# Designing a minibinder for an arginine-rich site

An arginine on a helix, with more arginines on either side, marks this site on methylated-DNA--[protein]-cysteine S-methyltransferase, a DNA repair protein. Its side chain offers a partner both a positive tip and a long stem to lean against.

Target sequence: MNFYQTVYALARQIPRGRVATYGQLALLAGSPRASRVVGGAMRRCPAGAGVPCHRVVGREGRLAPEGTFGPLDEQRLLLEAEGIEITPDRRVDLQKYRWDGTLKTE

Starting minibinder, 71 residues: MTREEQLAEAYEILERMAEEDPDGFDAEDILEAIIILYQNNGNYREAAEELGVDADEVKEILERVLGIKLN

That arginine is the target's Arg36, which the starting binder meets with Asp21, Phe25, Ala33 and Leu51. Each variant is made from the current lead, the best design so far, and compared with it. All structures and binding outcomes here are computed predictions, untested by experiment.

## Variant 1

Do G24Y, F25D and E50L make a better or a worse binder?

Result: A worse binder, by prediction. In the starting design, the binder's Gly24 backbone hydrogen-bonds to target Arg59, its Phe25 rests against target Tyr22, Ser35 and Arg36, and its Glu50 hydrogen-bonds to target Tyr4. The variant cannot be placed reliably, so which of these contacts survive is unknown. The starting design remains the lead.

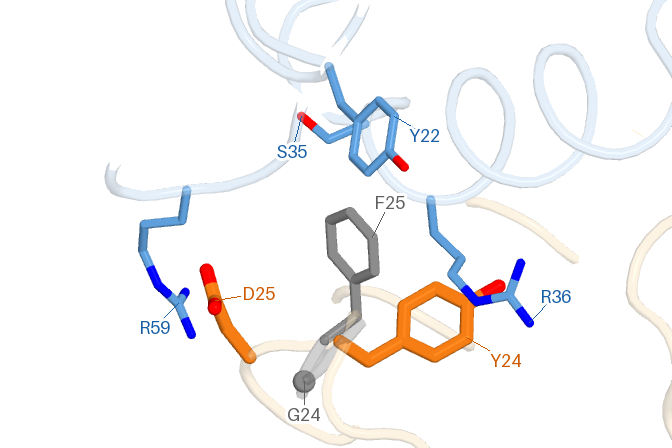
F25D and G24Y, overlaid on the earlier pose, with old side chains gray, new ones orange, and target Tyr22, Ser35, Arg36 and Arg59 blue. These views use one predicted model apiece and draw its polar contacts as dashes; the discussion ignores those that don't recur across predictions.

## Variant 2

Do N40V, N41F and N43S reduce how well the binder holds the target?

Result: No, the predicted hold becomes far firmer. On binder helix 2, Asn40 only grazes target Phe3, and Asn41 has no lasting partner. Their replacements reach the target, valine against its Asn2 and Tyr4, and phenylalanine against its Tyr4 and Arg44. Nonpolar side chains plausibly suit the tyrosine ring and arginine stem better than small amides do. Binder position 43 makes no steady contact either way.

The pose also shifts. Binder Asp26 and Asp29 gain salt bridges to target Arg33, binder Asp23 and Phe25 leave target Tyr22, and Asp23 gives up its bridge to target Arg43. No substitution can be credited alone, and all three carry forward in the new lead.

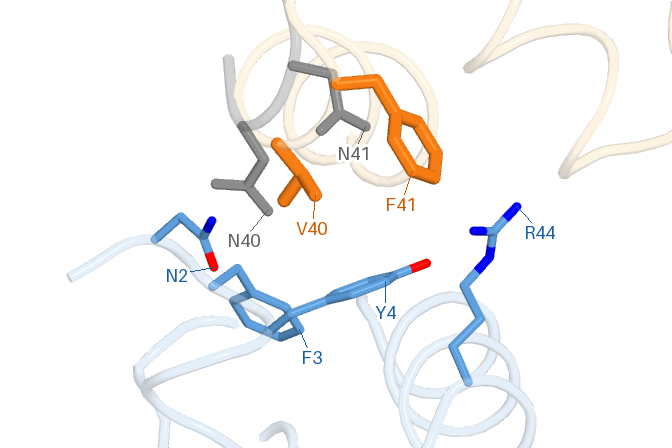
N40V and N41F beside target Asn2, Phe3, Tyr4 and Arg44, with the old binder overlaid on the new pose.

## Variant 3

Does the F25A, D26N, L37A variant retain less affinity than the current lead?

Result: Yes, it is predicted to retain far less. In the lead, binder Phe25 lies against target Arg36, binder Asp26 pairs with target Arg33, and binder Leu37 covers target Tyr4 and Val37. The alanines remove packing surface and asparagine removes a charge, which together may explain why no dependable pose emerges.

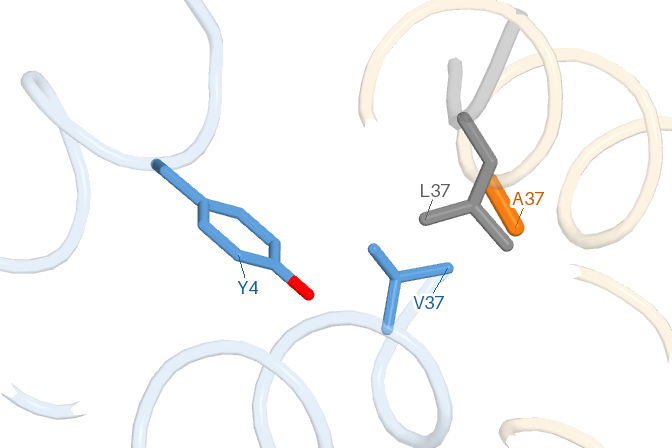
L37A beside target Tyr4 and Val37.

## Variant 4

Do E28D and K69E compromise binding relative to the current lead?

Result: Yes, modelled binding suffers severely. Binder Glu28 leans on target Arg33 in the lead, while binder Lys69 has no regular partner on the target. One substitution shortens a side chain and the other reverses a charge. The variant's placement is uncertain, and these contacts do not explain so large a loss.

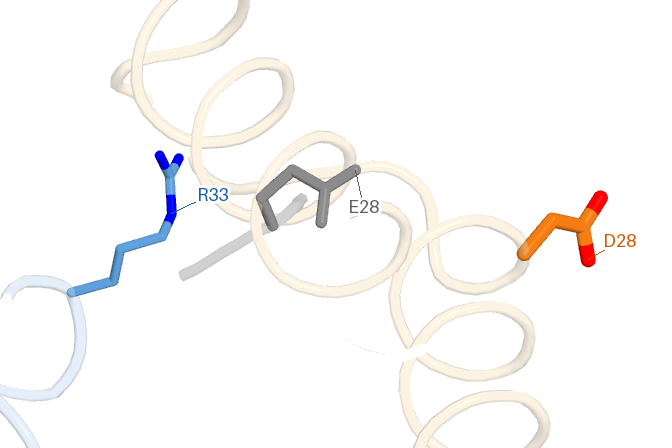
E28D near target Arg33, overlaid on the earlier pose.

## Variant 5

Do D29N and E32Y give better affinity than the current lead has?

Result: No, much poorer predicted affinity. The lead's Asp29 forms a salt bridge with target Arg33, and its Glu32 hydrogen-bonds to target Ser31. Stripping negative charge from helix 2 beside an arginine may be costly, as may tyrosine's bulk, but the variant yields no trustworthy pose to check.

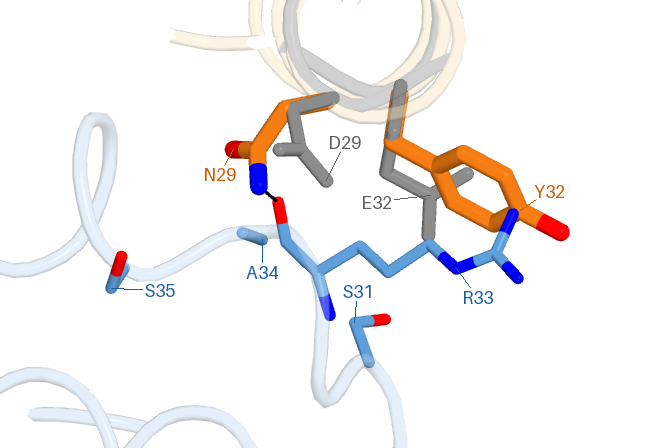
D29N and E32Y beside target Ser31, Arg33, Ala34 and Ser35.

## Variant 6

Would F25D with E28D be a step backward?

Result: Yes, computed binding worsens sharply. The lead sets Phe25 against target Arg36 and its Glu28 against target Arg33. Aspartates might seem natural partners for arginines, yet the variant finds no convincing pose. Their short side chains may be unable to replace the lost packing.

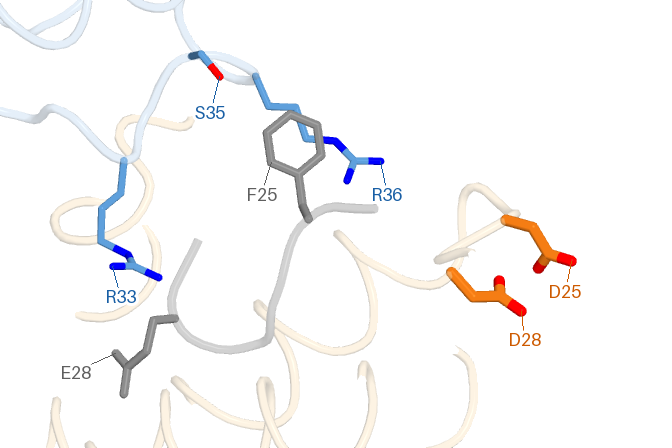
F25D and E28D near target Arg33, Ser35 and Arg36, overlaid on the earlier pose.

## Variant 7

Do E28W, V40K and E50D make a better or a worse binder?

Result: A far worse binder, as modelled. Tryptophan adds bulk where binder Glu28 meets target Arg33. Lysine brings charge where binder Val40 fits against target Asn2 and Tyr4. Aspartate shortens binder Glu50, which in the current lead forms salt bridges with target Arg43 and Arg44. Any of these could hurt, and there is no reliable pose to distinguish them.

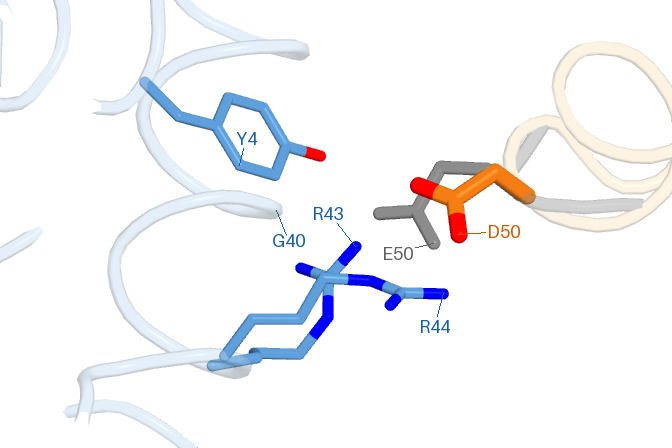
E50D near target Tyr4, Gly40, Arg43 and Arg44, overlaid on the earlier pose.

## Variant 8

Do F25Y and A33Q reduce how well the binder holds the target?

Result: No, the hold is predicted to be much firmer. Binder Tyr25 keeps phenylalanine's packing against target Arg36 and adds hydrogen bonds to target Ser35 and the Arg36 backbone. Binder Ala33 only brushes target Val37, whereas glutamine lies across target Ala34, Arg36 and Val37, hydrogen-bonding to Arg36 and the backbone of target Arg33. Binder Asp23 also gains a salt bridge to target Arg36.

Each new side chain combines packing with polar bonding, which probably suits a surface with accessible backbone groups. The pair carries forward together in the new lead.

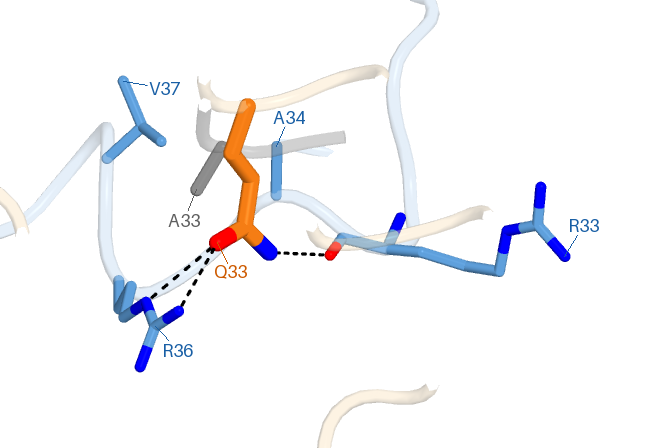
A33Q beside target Arg33, Ala34, Arg36 and Val37.

## Variant 9

Does the Y25D, Q33W variant retain less affinity than the current lead?

Result: Yes, far less in the prediction. Binder Asp25 forms a salt bridge with target Arg36 but lacks tyrosine's packing and hydrogen bonds. Binder Trp33 preserves glutamine's contacts except for the hydrogen bond to target Arg36. A new charge pair apparently cannot repay these combined losses.

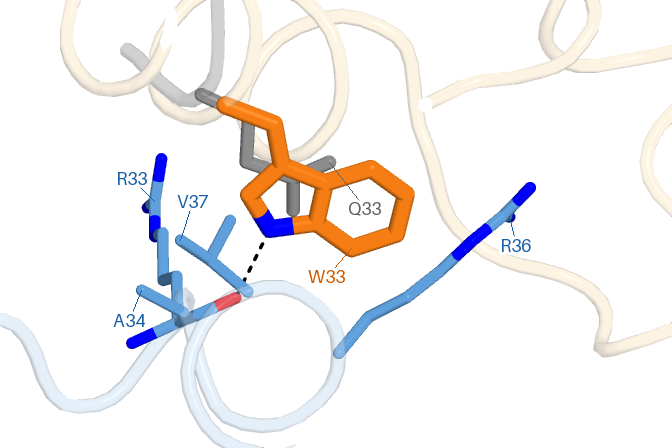
Q33W beside target Arg33, Ala34, Arg36 and Val37.

## Variant 10

Do Q33Y, I36A and L37I compromise binding relative to the current lead?

Result: Yes, predicted binding falls steeply. All three alter the contact face of helix 2. In the lead, binder Gln33 bonds to target Arg33 and Arg36, binder Ile36 rests on target Phe3, and binder Leu37 meets target Tyr4 and Val37. Enlarging the first, trimming the second and moving the branch of the third may spoil the fit, though the variant's pose is unresolved.

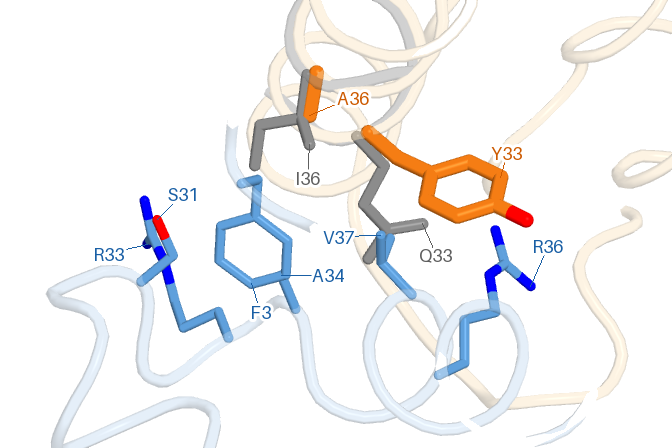
Q33Y and I36A near target Phe3, Arg33, Arg36 and Val37, overlaid on the earlier pose.

## Variant 11

Do Y25L and I30Y give better affinity than the current lead has?

Result: No, the expected affinity is far poorer. Binder Leu25 still touches target Arg36, but its side chain cannot make tyrosine's hydrogen bonds. Binder position 30 only skims that arginine, before and after. Although unchanged, binder Gln33 loses its hydrogen bonds too. New packing by binder Glu28 and Glu32 around target Arg33 seems a poor exchange.

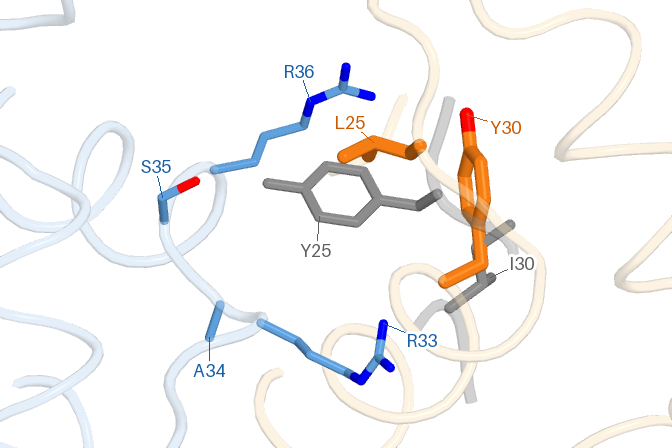
Y25L and I30Y beside target Arg33, Ala34, Ser35 and Arg36.

## Variant 12

Would L37V with E50D be a step backward?

Result: Yes, a large one for modelled binding. The binder's new valine still meets target Val37 but no longer reaches target Tyr4. Binder Asp50 keeps the salt bridges to target Arg43 and Arg44. Lost packing against the tyrosine ring is the visible difference, although the shorter acid may also contribute.

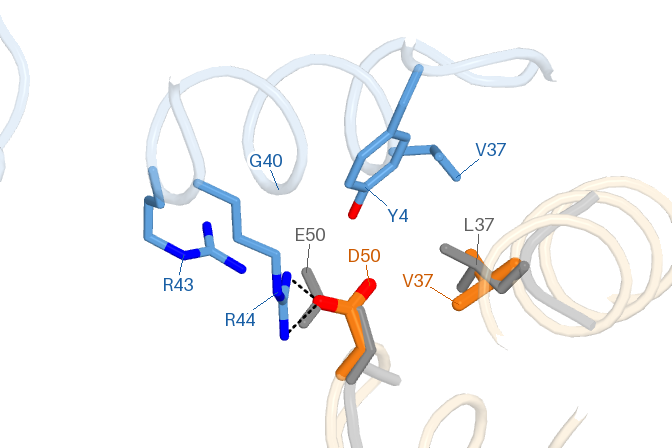
E50D and L37V beside target Tyr4, Val37, Arg43 and Arg44.

## Variant 13

Do Y25M and E57D make a better or a worse binder?

Result: A much worse binder, by prediction. Binder Met25 lies against target Arg36 without tyrosine's hydrogen bonds. Binder Gln33 trades its existing bond to that arginine for one to its backbone, while binder Asp23 and Glu32 gain some packing. Position 57, on binder helix 4, has no stable target contact in either form, so losing tyrosine is the likelier cause, though it is not tested alone.

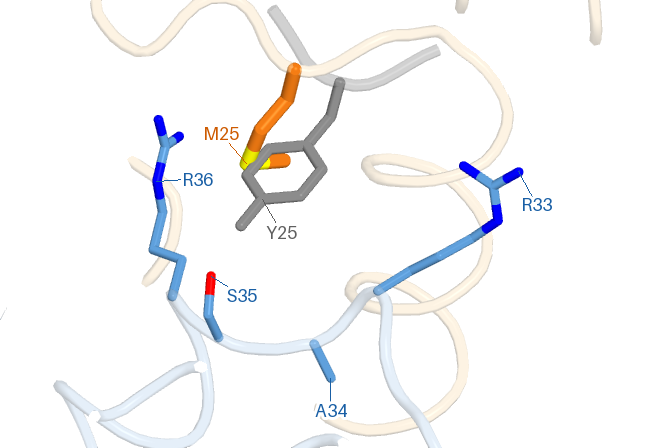
Y25M beside target Arg33, Ala34, Ser35 and Arg36.

## Variant 14

Do I36V, F41I and E50D reduce how well the binder holds the target?

Result: Yes, the computed hold is greatly reduced. Binder Val36 still reaches target Phe3, but binder Ile41 loses phenylalanine's contacts with target Tyr4 and Arg44. Binder Asp50 pairs with target Arg44 and lets go of Arg43. Farther away, binder Tyr25 loses its bond to the target Arg36 backbone, and binder Glu32 moves its hydrogen bond from target Ser31 to the Arg33 backbone. Shrinking these side chains appears to disturb the wider interface.

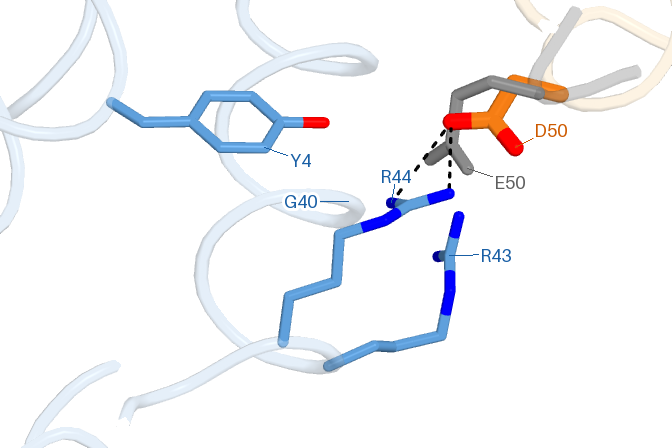
E50D beside target Tyr4, Gly40, Arg43 and Arg44.

## Variant 15

Does the D29Q, Q33L variant retain less affinity than the current lead?

Result: Yes, it is expected to retain much less. Neutral glutamine cannot reproduce the salt bridge from binder Asp29 to target Arg33. Leucine could pack much as binder Gln33 does, but has no amide to bond with target Arg36 or the Arg33 backbone. These polar losses may be why no credible pose is found.

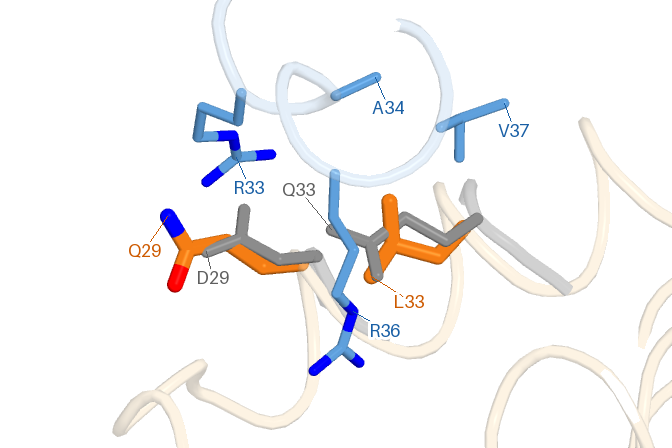
Q33L and D29Q beside target Arg33, Ala34, Arg36 and Val37.

## Variant 16

Do Y25E and V40F compromise binding relative to the current lead?

Result: Yes, heavily, according to the prediction. Glutamate removes the ring and hydroxyl that binder Tyr25 presents to target Ser35 and Arg36. Phenylalanine may be too large where binder Val40 sits against target Asn2 and Tyr4, but the variant's placement is too uncertain to show crowding.

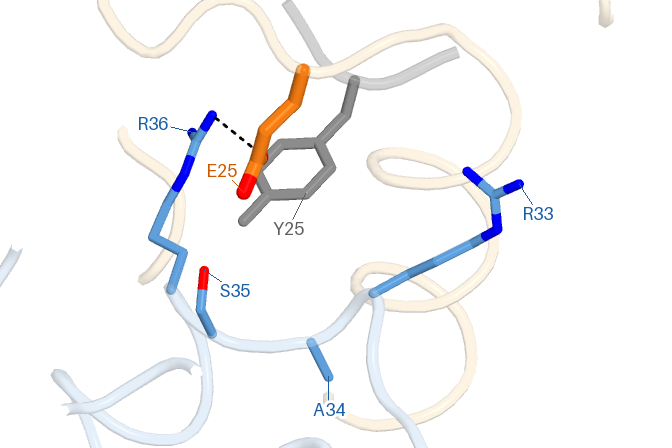
Y25E beside target Arg33, Ala34, Ser35 and Arg36.

## Variant 17

Do Q33A, V40E and K59R give better affinity than the current lead has?

Result: No, far poorer computed affinity. Alanine lacks the reach and amide with which binder Gln33 engages the target around Arg36. Glutamate puts a charge where binder Val40 meets target Asn2 and Tyr4, while binder Lys59 has no persistent contact to lose. With no settled pose, suspicion of the first two substitutions remains an inference.

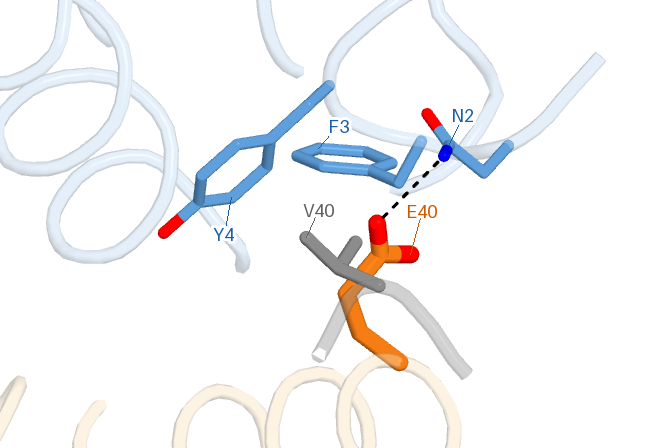
V40E beside target Asn2, Phe3 and Tyr4.

## Variant 18

Would Y25H, E28M and Q33R be a step backward?

Result: Yes, predicted binding worsens greatly. The lead's Tyr25 and Gln33 hydrogen-bond around target Arg36, whereas its Glu28 hardly reaches target Arg33. The variant replaces those bonding groups and makes the binder more positive opposite the target's arginines. Repulsion may contribute, though no clear pose is available.

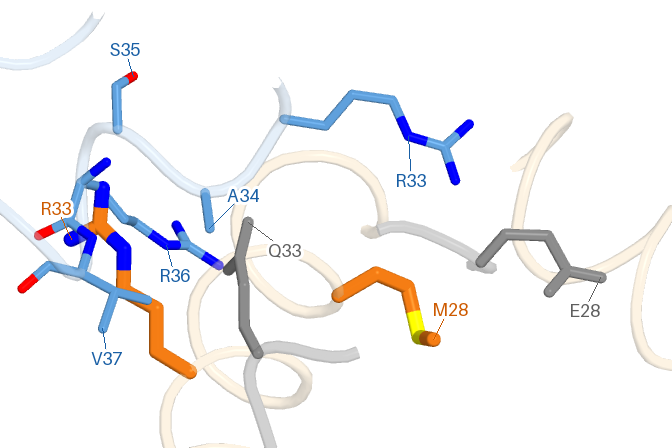
Q33R and E28M near target Arg33, Ala34, Arg36 and Val37, overlaid on the earlier pose.

## Variant 19

Do Y25H, L37V and L51G make a better or a worse binder?

Result: A far worse binder, as computed. Binder His25 keeps a ring against target Arg36 but makes none of tyrosine's hydrogen bonds. Valine at binder position 37 again misses target Tyr4, and binder Gly51 gives up most of leucine's contact with target Arg36. Binder Gln33 also loses its bond to that arginine and its contact with target Ala34. A new salt bridge from binder Glu46 to target Arg44 apparently cannot compensate.

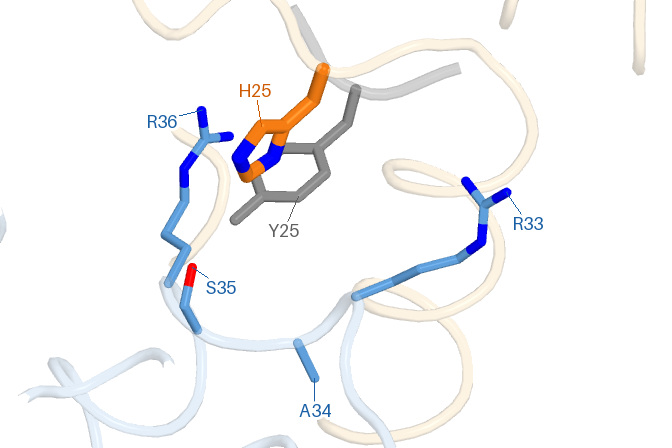
Y25H beside target Arg33, Ala34, Ser35 and Arg36.

## What this target wants

The best design overall is variant 8, which carries N40V, N41F, N43S, F25Y and A33Q. It is predicted to bind far better than the start, and its interface is modelled with confidence.

Final sequence: MTREEQLAEAYEILERMAEEDPDGYDAEDILEQIIILYQVFGSYREAAEELGVDADEVKEILERVLGIKLN

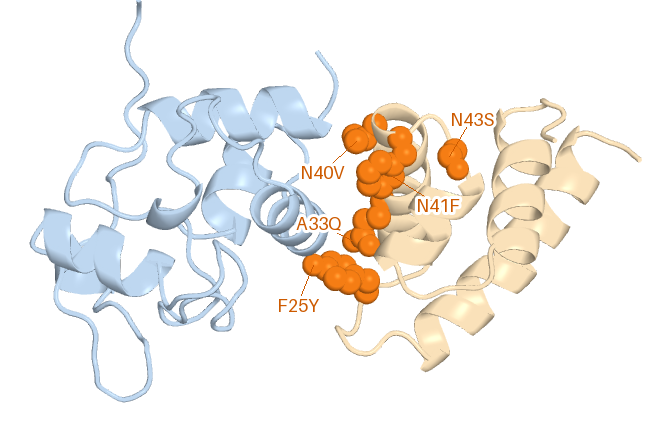
The whole final complex, with the target pale blue, the binder pale orange, and side chains that differ from the start as orange spheres.

Around target Arg36, the predictions favor side chains that both pack and hydrogen-bond: tyrosine at binder position 25 and glutamine at 33, with binder Leu51 packing alongside. They also favor a nonpolar face on binder helix 2, made of Ile36, Leu37, Val40 and Phe41, to cover target Asn2, Phe3, Tyr4, Val37 and Arg44.

Acids complete the modelled interface. Binder Asp21 and Asp23 pair with target Arg36, binder Asp29 with target Arg33, and binder Glu50 with target Arg43 and Arg44, while binder Glu32 hydrogen-bonds to target Ser31.

Because every variant combines substitutions, advice on single binder positions is inferred. The predictions argue against replacing Tyr25 or Gln33, putting charge or a large ring at 40, shrinking 37, 41 or 50, and neutralizing Asp29. Even on this positively charged site, they favor keeping close packing and hydrogen bonds over trading them for another acid.